Binder edits at a mixed polar and aromatic site on a DUF6875 domain-containing protein

The target, a DUF6875 domain-containing protein from Actinomycetes, sets a mixed chemical problem. Its binding site combines a glycine-rich loop bearing an acidic residue, a greasy patch with aromatic rings, and several arginines. A binder must bury nonpolar surface here without leaving charges and backbone polar groups unanswered. Both the structures and the binding outcomes discussed below come from computation; none has been measured.

Target sequence: MLSHPAGDVSLFEPGHPDLPPAAEVVLAWARSYLCRPHPDLGRGGDVCPYTALSLERGGLFLAVHPGRPDLRAVMTAYRDWFPELPPRAWPAARYRTVLVVLPDVPPGEIDRAQRELKPGFVERGLMIGEFHPGPPSAQGLWNADFRPMRSPLPLLAVRHMVAADAPFLRSDPEQLAAYRRRFGDRGAHR
Starting minibinder, 65 residues: MTTKEVIKEYIKKFEGKTLEEALRLLEKAKENGDITSKEYKNLKHAAQILHFEGIDTAREVYLGE

Computed backbone of the complex, before any changes:
């Protein structure tokens, strides 16, 4: 377990003996769903191509915040802590992931928090992702019956921006600029 | 061959292929005994990183280049 020196936030490694039950549920889901292919994905490969590598290289961490915390305060604390987390050496650090499990937060509040916090994450070369058991927040998928962002418990994910993120960033000039600072014009043209 | 040498050989074989073609190539190689189950797992992930992030990233992540 990692404890932030300046705040009341803590992170668990997978397999920690005191891993909270909500984190165990999310971890099992990540292994059985994100790290595997799915027939409805509309492409080959795993649902998330990065999660298995993150786990293998010791870069995946979990937190649980019960009740209705101040999501801006909590997620800003994880955002600011994220660059200091292990592994610090590249390339292992590249796919570091924090899953902040929020079992009592409604799906709509998860979606709103992601939308509102995204600019501050993207500015720092990070991404924030929304997952929950409820209906999707927006965009049609390549298969309308498939919900790749569906998780057993509500959560917000923190990770580094990756090259494949261009479609999520290119419609906002400031977010496109943040992408270009990291990846140049790769995947951002159009 | 070492793990890095196997990955380097297959990254070269993956160039110009779709992810689906690369994964089929790996499944066949495993069936034929050309690669171990451990090598298959690593190569599948390398093919995904190559496809989604590009060859330079895949070489950095898996070969230290």
């Amino acid at each position: 377990m990692l404890s932030h020196p300046a705040g009341d936030v803590s992170l668990f490694e997978p397999g920690h003996p005191d891993l909270p039950p909500a984190a165990e549920v999310v971890l099992a889901w990540a292994r059985s769903y994100l790290c595997r292919p799915h027939p409805d994905l509309g492409r080959g490969g795993d649902v998330c191509p990065y999660t298995a590598l993150s786990l293998e290289r010791g870069g995946l961490f979990l937190a649980v915040h019960p009740g209705r915390p101040d999501l801006r305060a909590v997620m800003t604390a994880y955002r600011d802590w994220f660059p200091e987390l292990p592994p610090r050496a590249w390339p292992a650090a590249r796919y570091r992931t924090v899953l902040v499990v929020l079992p009592d937060v409604p799906p709509g509040e998860i979606d709103r928090a992601q939308r509102e916090l995204k600019p501050g994450f993207v500015e720092r070369g990070l991404m924030i992702g929304e997952f929950h058991p409820g209906p999707p927040s927006a965009q049609g998928l390549w298969n309308a019956d498939f919900r790749p962002m569906r998780s057993p418990l509500p959560l917000l994910a923190v990770r580094h921006m990756v090259a494949a993120d261009a479609p999520f960033l290119r419609s906002d000039p400031e977010q496109l600029a943040a992408y270009r600072r990291r990846f140049g014009d790769r995947g951002a043209h159009r | 061959m070492t793990t890095k040498e196997v990955i380097k050989e297959y990254i070269k074989k993956f160039e110009g292929k779709t992810l689906e073609e690369a994964l089929r190539l790996l499944e066949k190689a495993k069936e034929n005994g050309d690669i171990t189950s451990k090598e298959y797992k690593n190569l599948k992930h390398a093919a995904q990183i190559l496809h989604f992030e590009g060859i330079d990233t895949a070489r950095e992540v898996y070969l230290g280049e």

The loop comprises target Arg43 to Asp46 and Pro49; Tyr50, Leu53 and Tyr95 form the greasy patch. In the starting design, helix 3 of the binder crosses both regions, helix 2 touches the loop, and helix 4 lies near target Arg57, Pro91 and Arg94. Each trial alters the working design, which changes only when a variant is a better predicted binder.

1. Trial 1 combines Glu53→Tyr, Gly54→Glu and Val61→Trp, and is a much poorer predicted binder than the working design. Glu53, on helix 3, hydrogen-bonds to target Tyr50 and to the backbone of Ala163 and Ala164. Val61, on helix 4, packs against Tyr95, while Gly54 has no steady contact. The variant cannot be placed reliably on the target, so the loss cannot be assigned to any one edit.

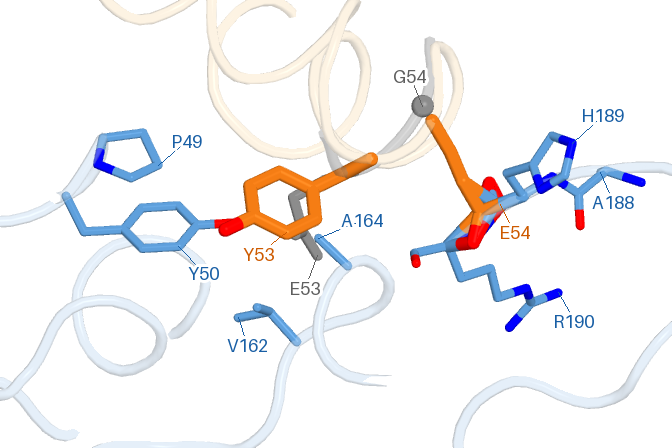
Close-up of Glu53→Tyr and Gly54→Glu near target Tyr50, Val162 and Ala164, with the old side chains gray, the new ones orange and the target's residues blue. In every panel, a dashed line is a polar contact in that particular model; only those that persist from model to model count as bonds in the text.

2. Trial 2 makes the edit Lys44→Glu, which is predicted to be strongly deleterious. Lys44, on helix 3, forms a salt bridge with target Asp46. Glutamate reverses the charge, and the likely reason for the loss is repulsion between two acids. No trustworthy placement of the variant emerges.

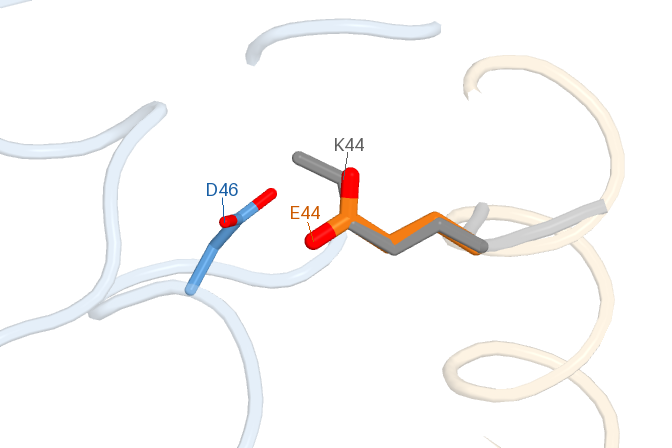
Close-up of Lys44→Glu at target Asp46, with the variant laid onto the earlier design's pose.

3. Trial 3 makes the edit Glu20→Gly on helix 2, and the variant is predicted to bind far more weakly. The Glu20 side chain hydrogen-bonds to the backbone of target Gly44. Gly20 makes no steady contact, as expected of a residue with no side chain to offer in its place.

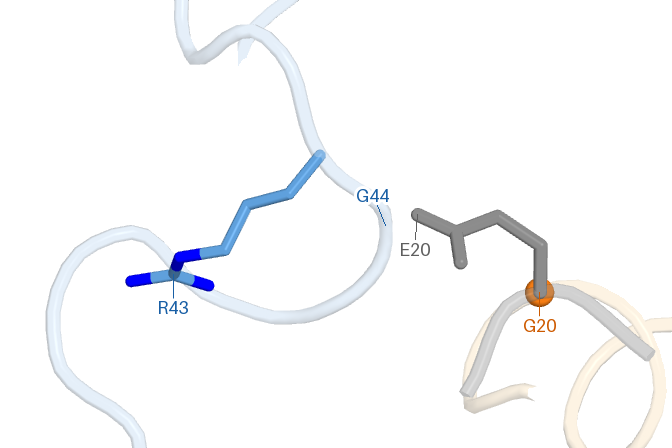
Close-up of Glu20→Gly beside target Arg43 and Gly44.

4. Trial 4 makes the edit Phe52→Val on helix 3, giving a much poorer predicted binder. Phe52 packs on target Arg43, Pro49 and Ala164; Val52 reaches only Pro49 and Tyr50. Elsewhere, Leu19 gains packing on Gly44, but Leu23 loses its own, Lys44 loses its salt bridge with Asp46, and Gln48 no longer packs on Pro49. The smaller side chain probably fills the site less well.

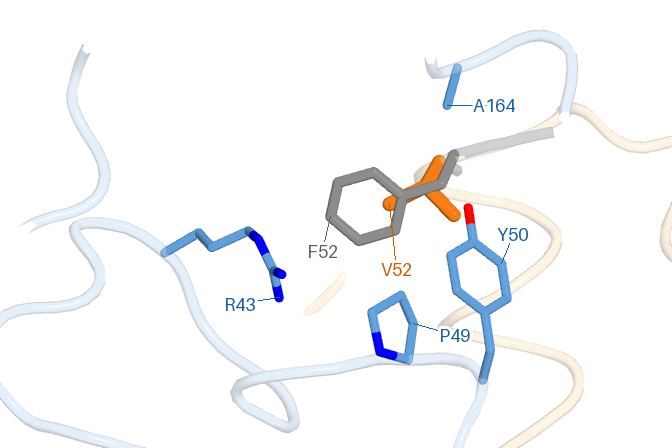
Close-up of Phe52→Val among target Arg43, Pro49, Tyr50 and Ala164.

5. Trial 5 makes the edit Glu53→Leu, and it too is predicted to be strongly deleterious. Glu53 joins packing on target Tyr50, Val162 and Ala163 to hydrogen bonds with Tyr50 and the backbone of Ala163 and Ala164. Leucine can pack but its side chain cannot hydrogen-bond, which plausibly explains the loss, although the variant's own contacts cannot be read with confidence.

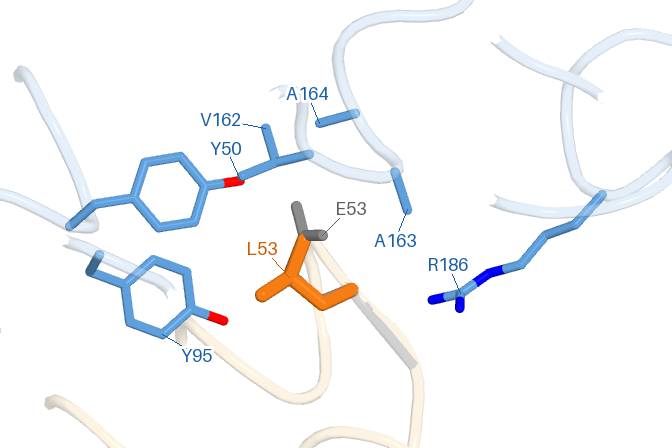
Close-up of Glu53→Leu near target Tyr50, Ala163 and Ala164, with the variant laid onto the earlier design's pose.

6. Trial 6 makes the edit Val61→Leu on helix 4, which is predicted to be neutral. Leu61 keeps the backbone hydrogen bond to target Arg57 and the packing on Tyr95, and adds packing on Pro91. Binder Lys41 gains a salt bridge with Glu56, while Tyr62 loses its packing on Leu53. These gains and losses may roughly cancel. With no predicted advantage, the edit is not carried forward.

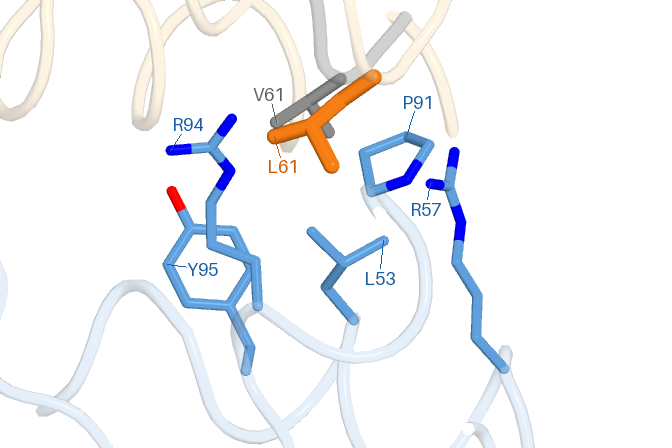
Close-up of Val61→Leu near target Arg57, Pro91 and Tyr95.

7. Trial 7 combines Glu20→Trp, Ile49→Trp and Glu53→Asp, and is predicted to bind far more weakly. In the working design, Glu20 hydrogen-bonds to the target's Gly44 backbone, Ile49 packs on Tyr50, Leu53 and Tyr95, and Glu53 holds Tyr50 and the 163–164 backbone. The model finds no dependable arrangement for the triple variant. Aspartate keeps the charge of Glu53 on a shorter side chain, but its own effect remains hidden among the three edits.

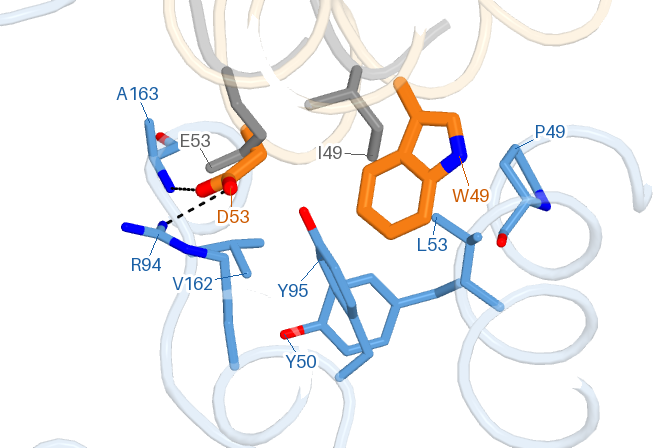
Close-up of Glu53→Asp and Ile49→Trp near target Tyr50, Leu53 and Tyr95.

8. Trial 8 makes the edit Glu53→Tyr alone, without the other two edits of trial 1, and the result is again a much poorer predicted binder. This single edit is therefore enough to cause a large predicted loss. Tyrosine has a hydroxyl but no carboxylate, and its bulky ring may not suit a place where Glu53 both packs and hydrogen-bonds. The pose is too uncertain to show what replaces those contacts.

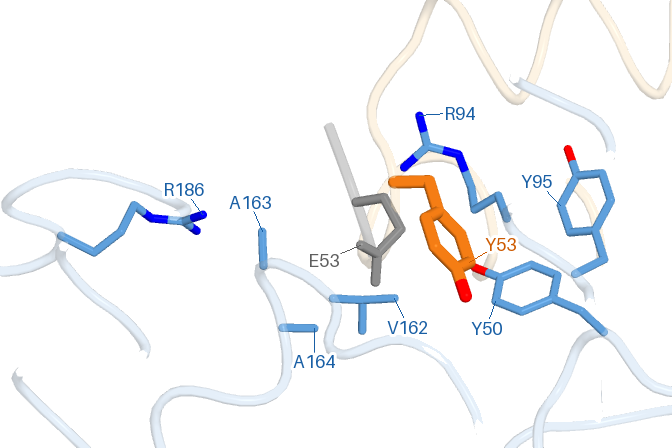
Close-up of Glu53→Tyr near target Tyr50, Ala163 and Ala164.

9. Trial 9 combines Glu53→Lys, Glu60→Asp and Val61→Phe, and is predicted to be strongly deleterious. Glu60, on helix 4, packs on target Pro91 and forms a salt bridge with Arg94; Val61 packs on Tyr95. Lysine reverses the charge at position 53, which could disrupt the polar contacts there, but the three effects cannot be separated and no contacts can be assigned to the new side chains.

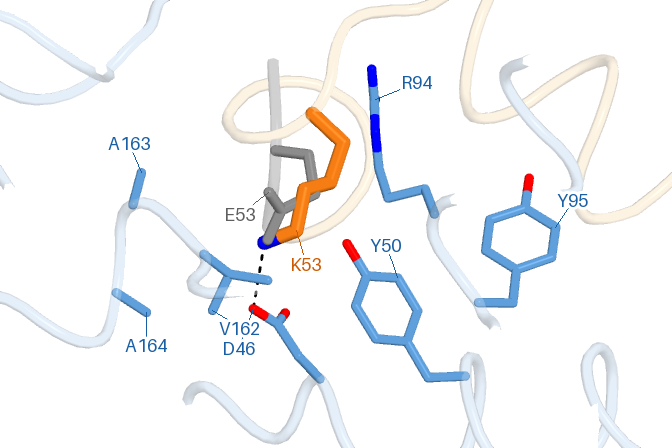
Close-up of Glu53→Lys near target Tyr50, Val162 and Ala163.

10. Trial 10 combines Glu20→Ser, Gln48→Asn and Glu53→Asn, and the variant is a much poorer predicted binder. All three original side chains hydrogen-bond to the target: Glu20 to the Gly44 backbone, Gln48 to Asp46 and its backbone, and Glu53 to Tyr50 and the 163–164 backbone. Each replacement is polar but shorter, so lost reach is a reasonable suspicion. Without a reliable pose, it remains only that.

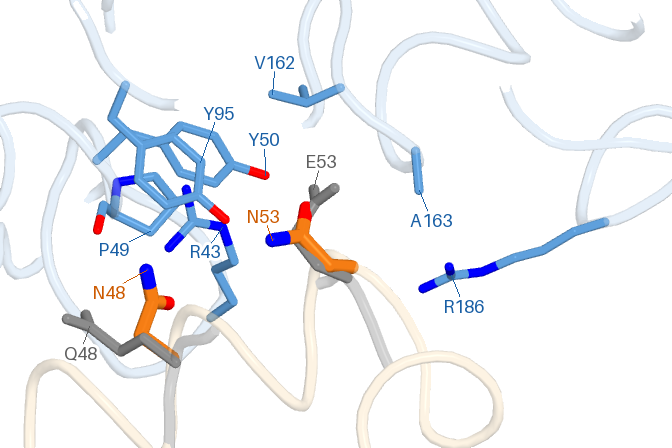
Close-up of Gln48→Asn and Glu53→Asn near target Pro49, Tyr50 and Ala163, with the variant laid onto the earlier design's pose.

11. Trial 11 makes the edit His45→Asp on helix 3, and is predicted to bind far more weakly. His45 packs on target Ala52. Asp45 gains a salt bridge with Arg57 but sits close to the like-charged Glu56, and that repulsion may outweigh the new attraction. Leu23 also loses its packing on Gly44, and Gln48 its packing on Gly45.

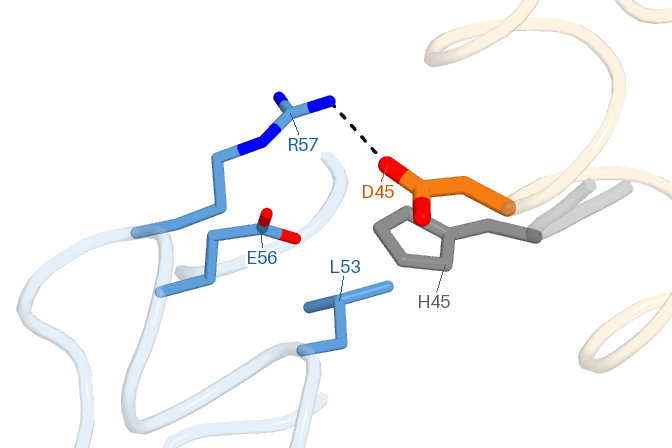
Close-up of His45→Asp near target Glu56 and Arg57, with the old binder laid onto the new pose.

12. Trial 12 makes the edit Thr57→Tyr on helix 4, which is predicted to be strongly deleterious. Thr57 is a small side chain packing on target Arg94. Tyrosine is much larger and may not fit the same space, but the variant's placement is too unsure to confirm this.

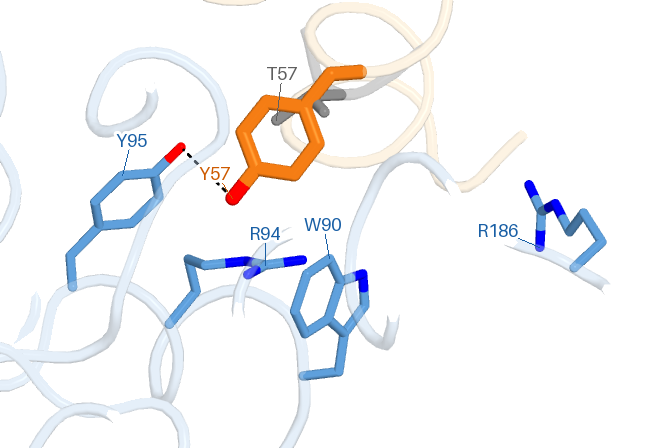
Close-up of Thr57→Tyr near target Trp90, Arg94 and Tyr95.

13. Trial 13 makes the edit Phe52→Leu, giving a much poorer predicted binder. Like Val52 in trial 4, Leu52 packs on target Pro49 and Tyr50 but not on Arg43 or Ala164. Leu19 gains packing on Gly44, whereas Lys44 loses its salt bridge with Asp46 and Gln48 its side-chain hydrogen bond to the same residue. Leucine is larger than valine yet still lacks phenylalanine's aromatic ring, which may be what the site rewards.

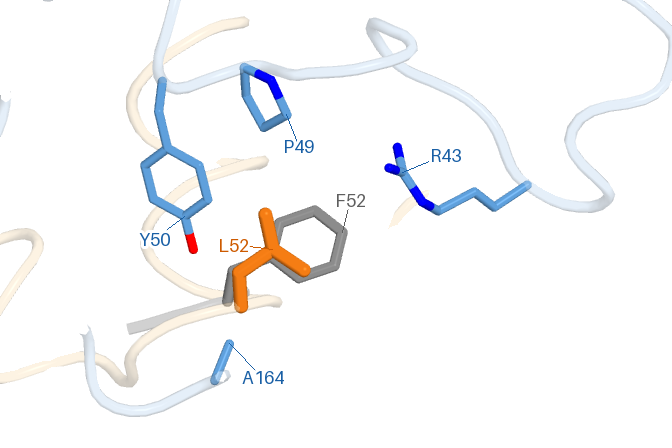
Close-up of Phe52→Leu among target Arg43, Pro49, Tyr50 and Ala164.

14. Trial 14 combines Leu19→Ile, Ile49→Val and Glu60→Tyr, and is predicted to bind far more weakly. Leu19 only grazes target Gly44 and Gly45, whereas Ile49 packs on Tyr50, Leu53 and Tyr95. Glu60→Tyr removes the negative charge that pairs with Arg94, a plausible contributor to the loss. The combination hides each edit's share, and no firm pose helps to divide it.

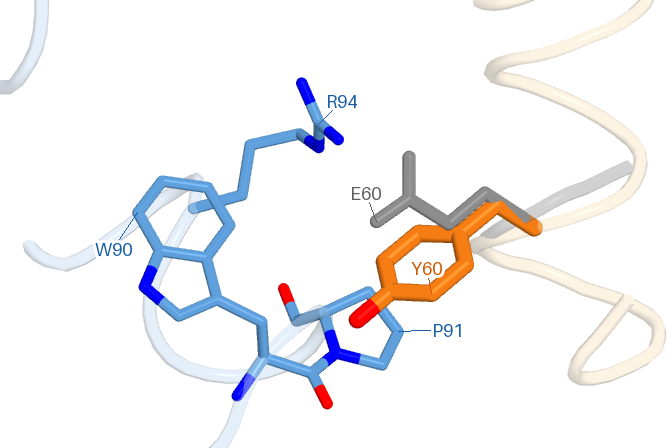
Close-up of Glu60→Tyr near target Pro91 and Arg94, with the variant laid onto the earlier design's pose.

15. Trial 15 makes the edit Lys44→Tyr, and the variant is a better predicted binder. The salt bridge with target Asp46 gives way to a hydrogen bond and packing on the same residue. Leu19 gains packing on Gly44, though His45 loses Ala52, Gln48 loses Gly45 and Val61 loses Tyr95. Tyrosine may suit this position because it joins a polar hydroxyl to a broad ring. Tyr44 is carried forward into the working design.

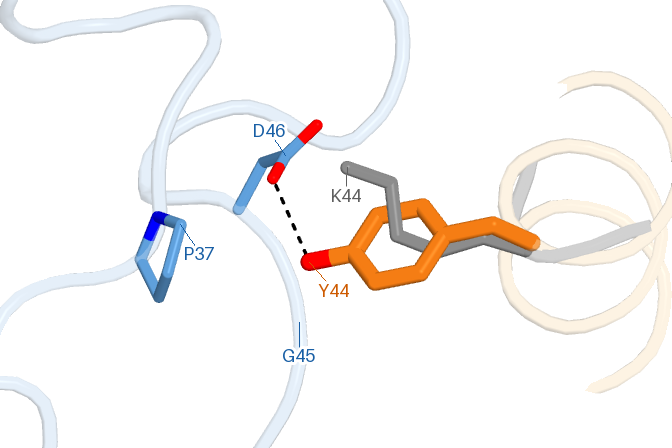
Close-up of Lys44→Tyr near target Pro37, Gly45 and Asp46.

16. Trial 16 adds Lys17→Leu, Leu43→Ser and Tyr62→Phe to the Tyr44 design, and is predicted to bind more tightly still. Positions 17 and 43 make no steady target contact before or after, and Phe62 keeps Tyr62's packing on target Leu53. Elsewhere, Lys41 gains a salt bridge with Glu56, His45 packs on Leu53, and the backbone of Glu53 hydrogen-bonds to Arg186. The contacts do not show which edit is responsible. All three join the working design.

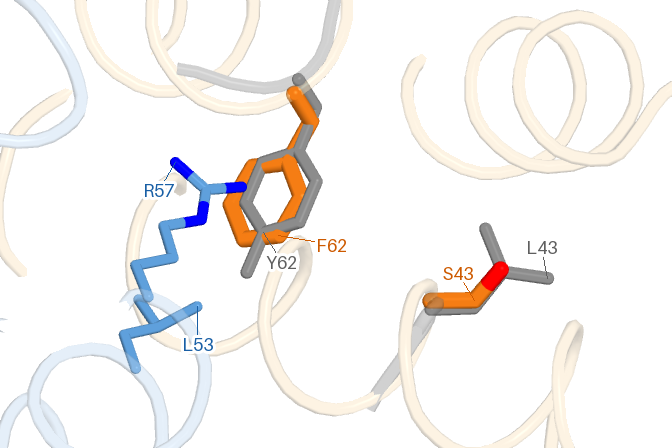
Close-up of Tyr62→Phe and Leu43→Ser near target Leu53 and Arg57.

The best design overall is therefore the one from trial 16, carrying Leu17, Ser43, Tyr44 and Phe62. It is a far better predicted binder than the starting design.

Final design: MTTKEVIKEYIKKFEGLTLEEALRLLEKAKENGDITSKEYKNSYHAAQILHFEGIDTAREVFLGE

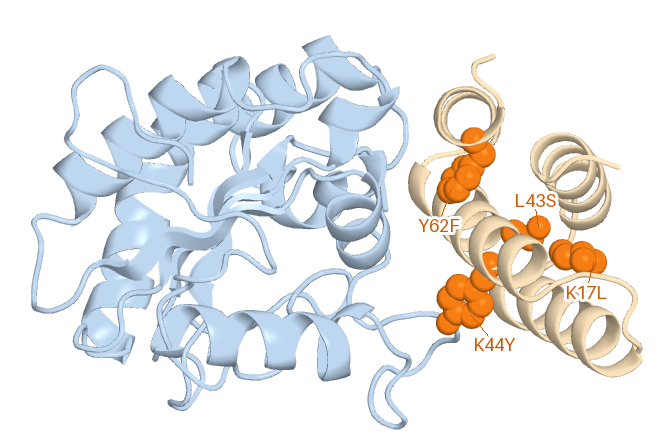
The whole final complex, with the target pale blue, the binder pale orange and the side chains that differ from the start shown as orange spheres.

What this target wants from a binder

The predictions favor a helix 3 that matches the target's changing chemistry along its length. Facing Asp46, position 44 does best with tyrosine; lysine is workable, and glutamate is strongly disfavored. Position 45 tolerates histidine but not aspartate, which lies near Glu56. Position 52 calls for phenylalanine, since both valine and leucine are much poorer. Position 53 calls for glutamate: leucine and tyrosine each fail alone, while aspartate, lysine and asparagine appear only in failed combinations.

Around this core, the predictions favor keeping Glu20 for the Gly44 backbone, since glycine fails there, and a small residue such as Thr57 beside Arg94, where tyrosine fails. Position 61 accepts valine or leucine; the larger aromatics were tried only in company, so their own effect is unknown. Gln48, Ile49 and Glu60 make sensible contacts with Asp46, the greasy patch and Arg94 respectively, but their replacements were never tested alone. Phenylalanine at position 62 is compatible with the best design, though its separate value is unproven. Above all, the predictions advise against placing acids near Asp46 or Glu56, and against giving up side chains that both pack and hydrogen-bond.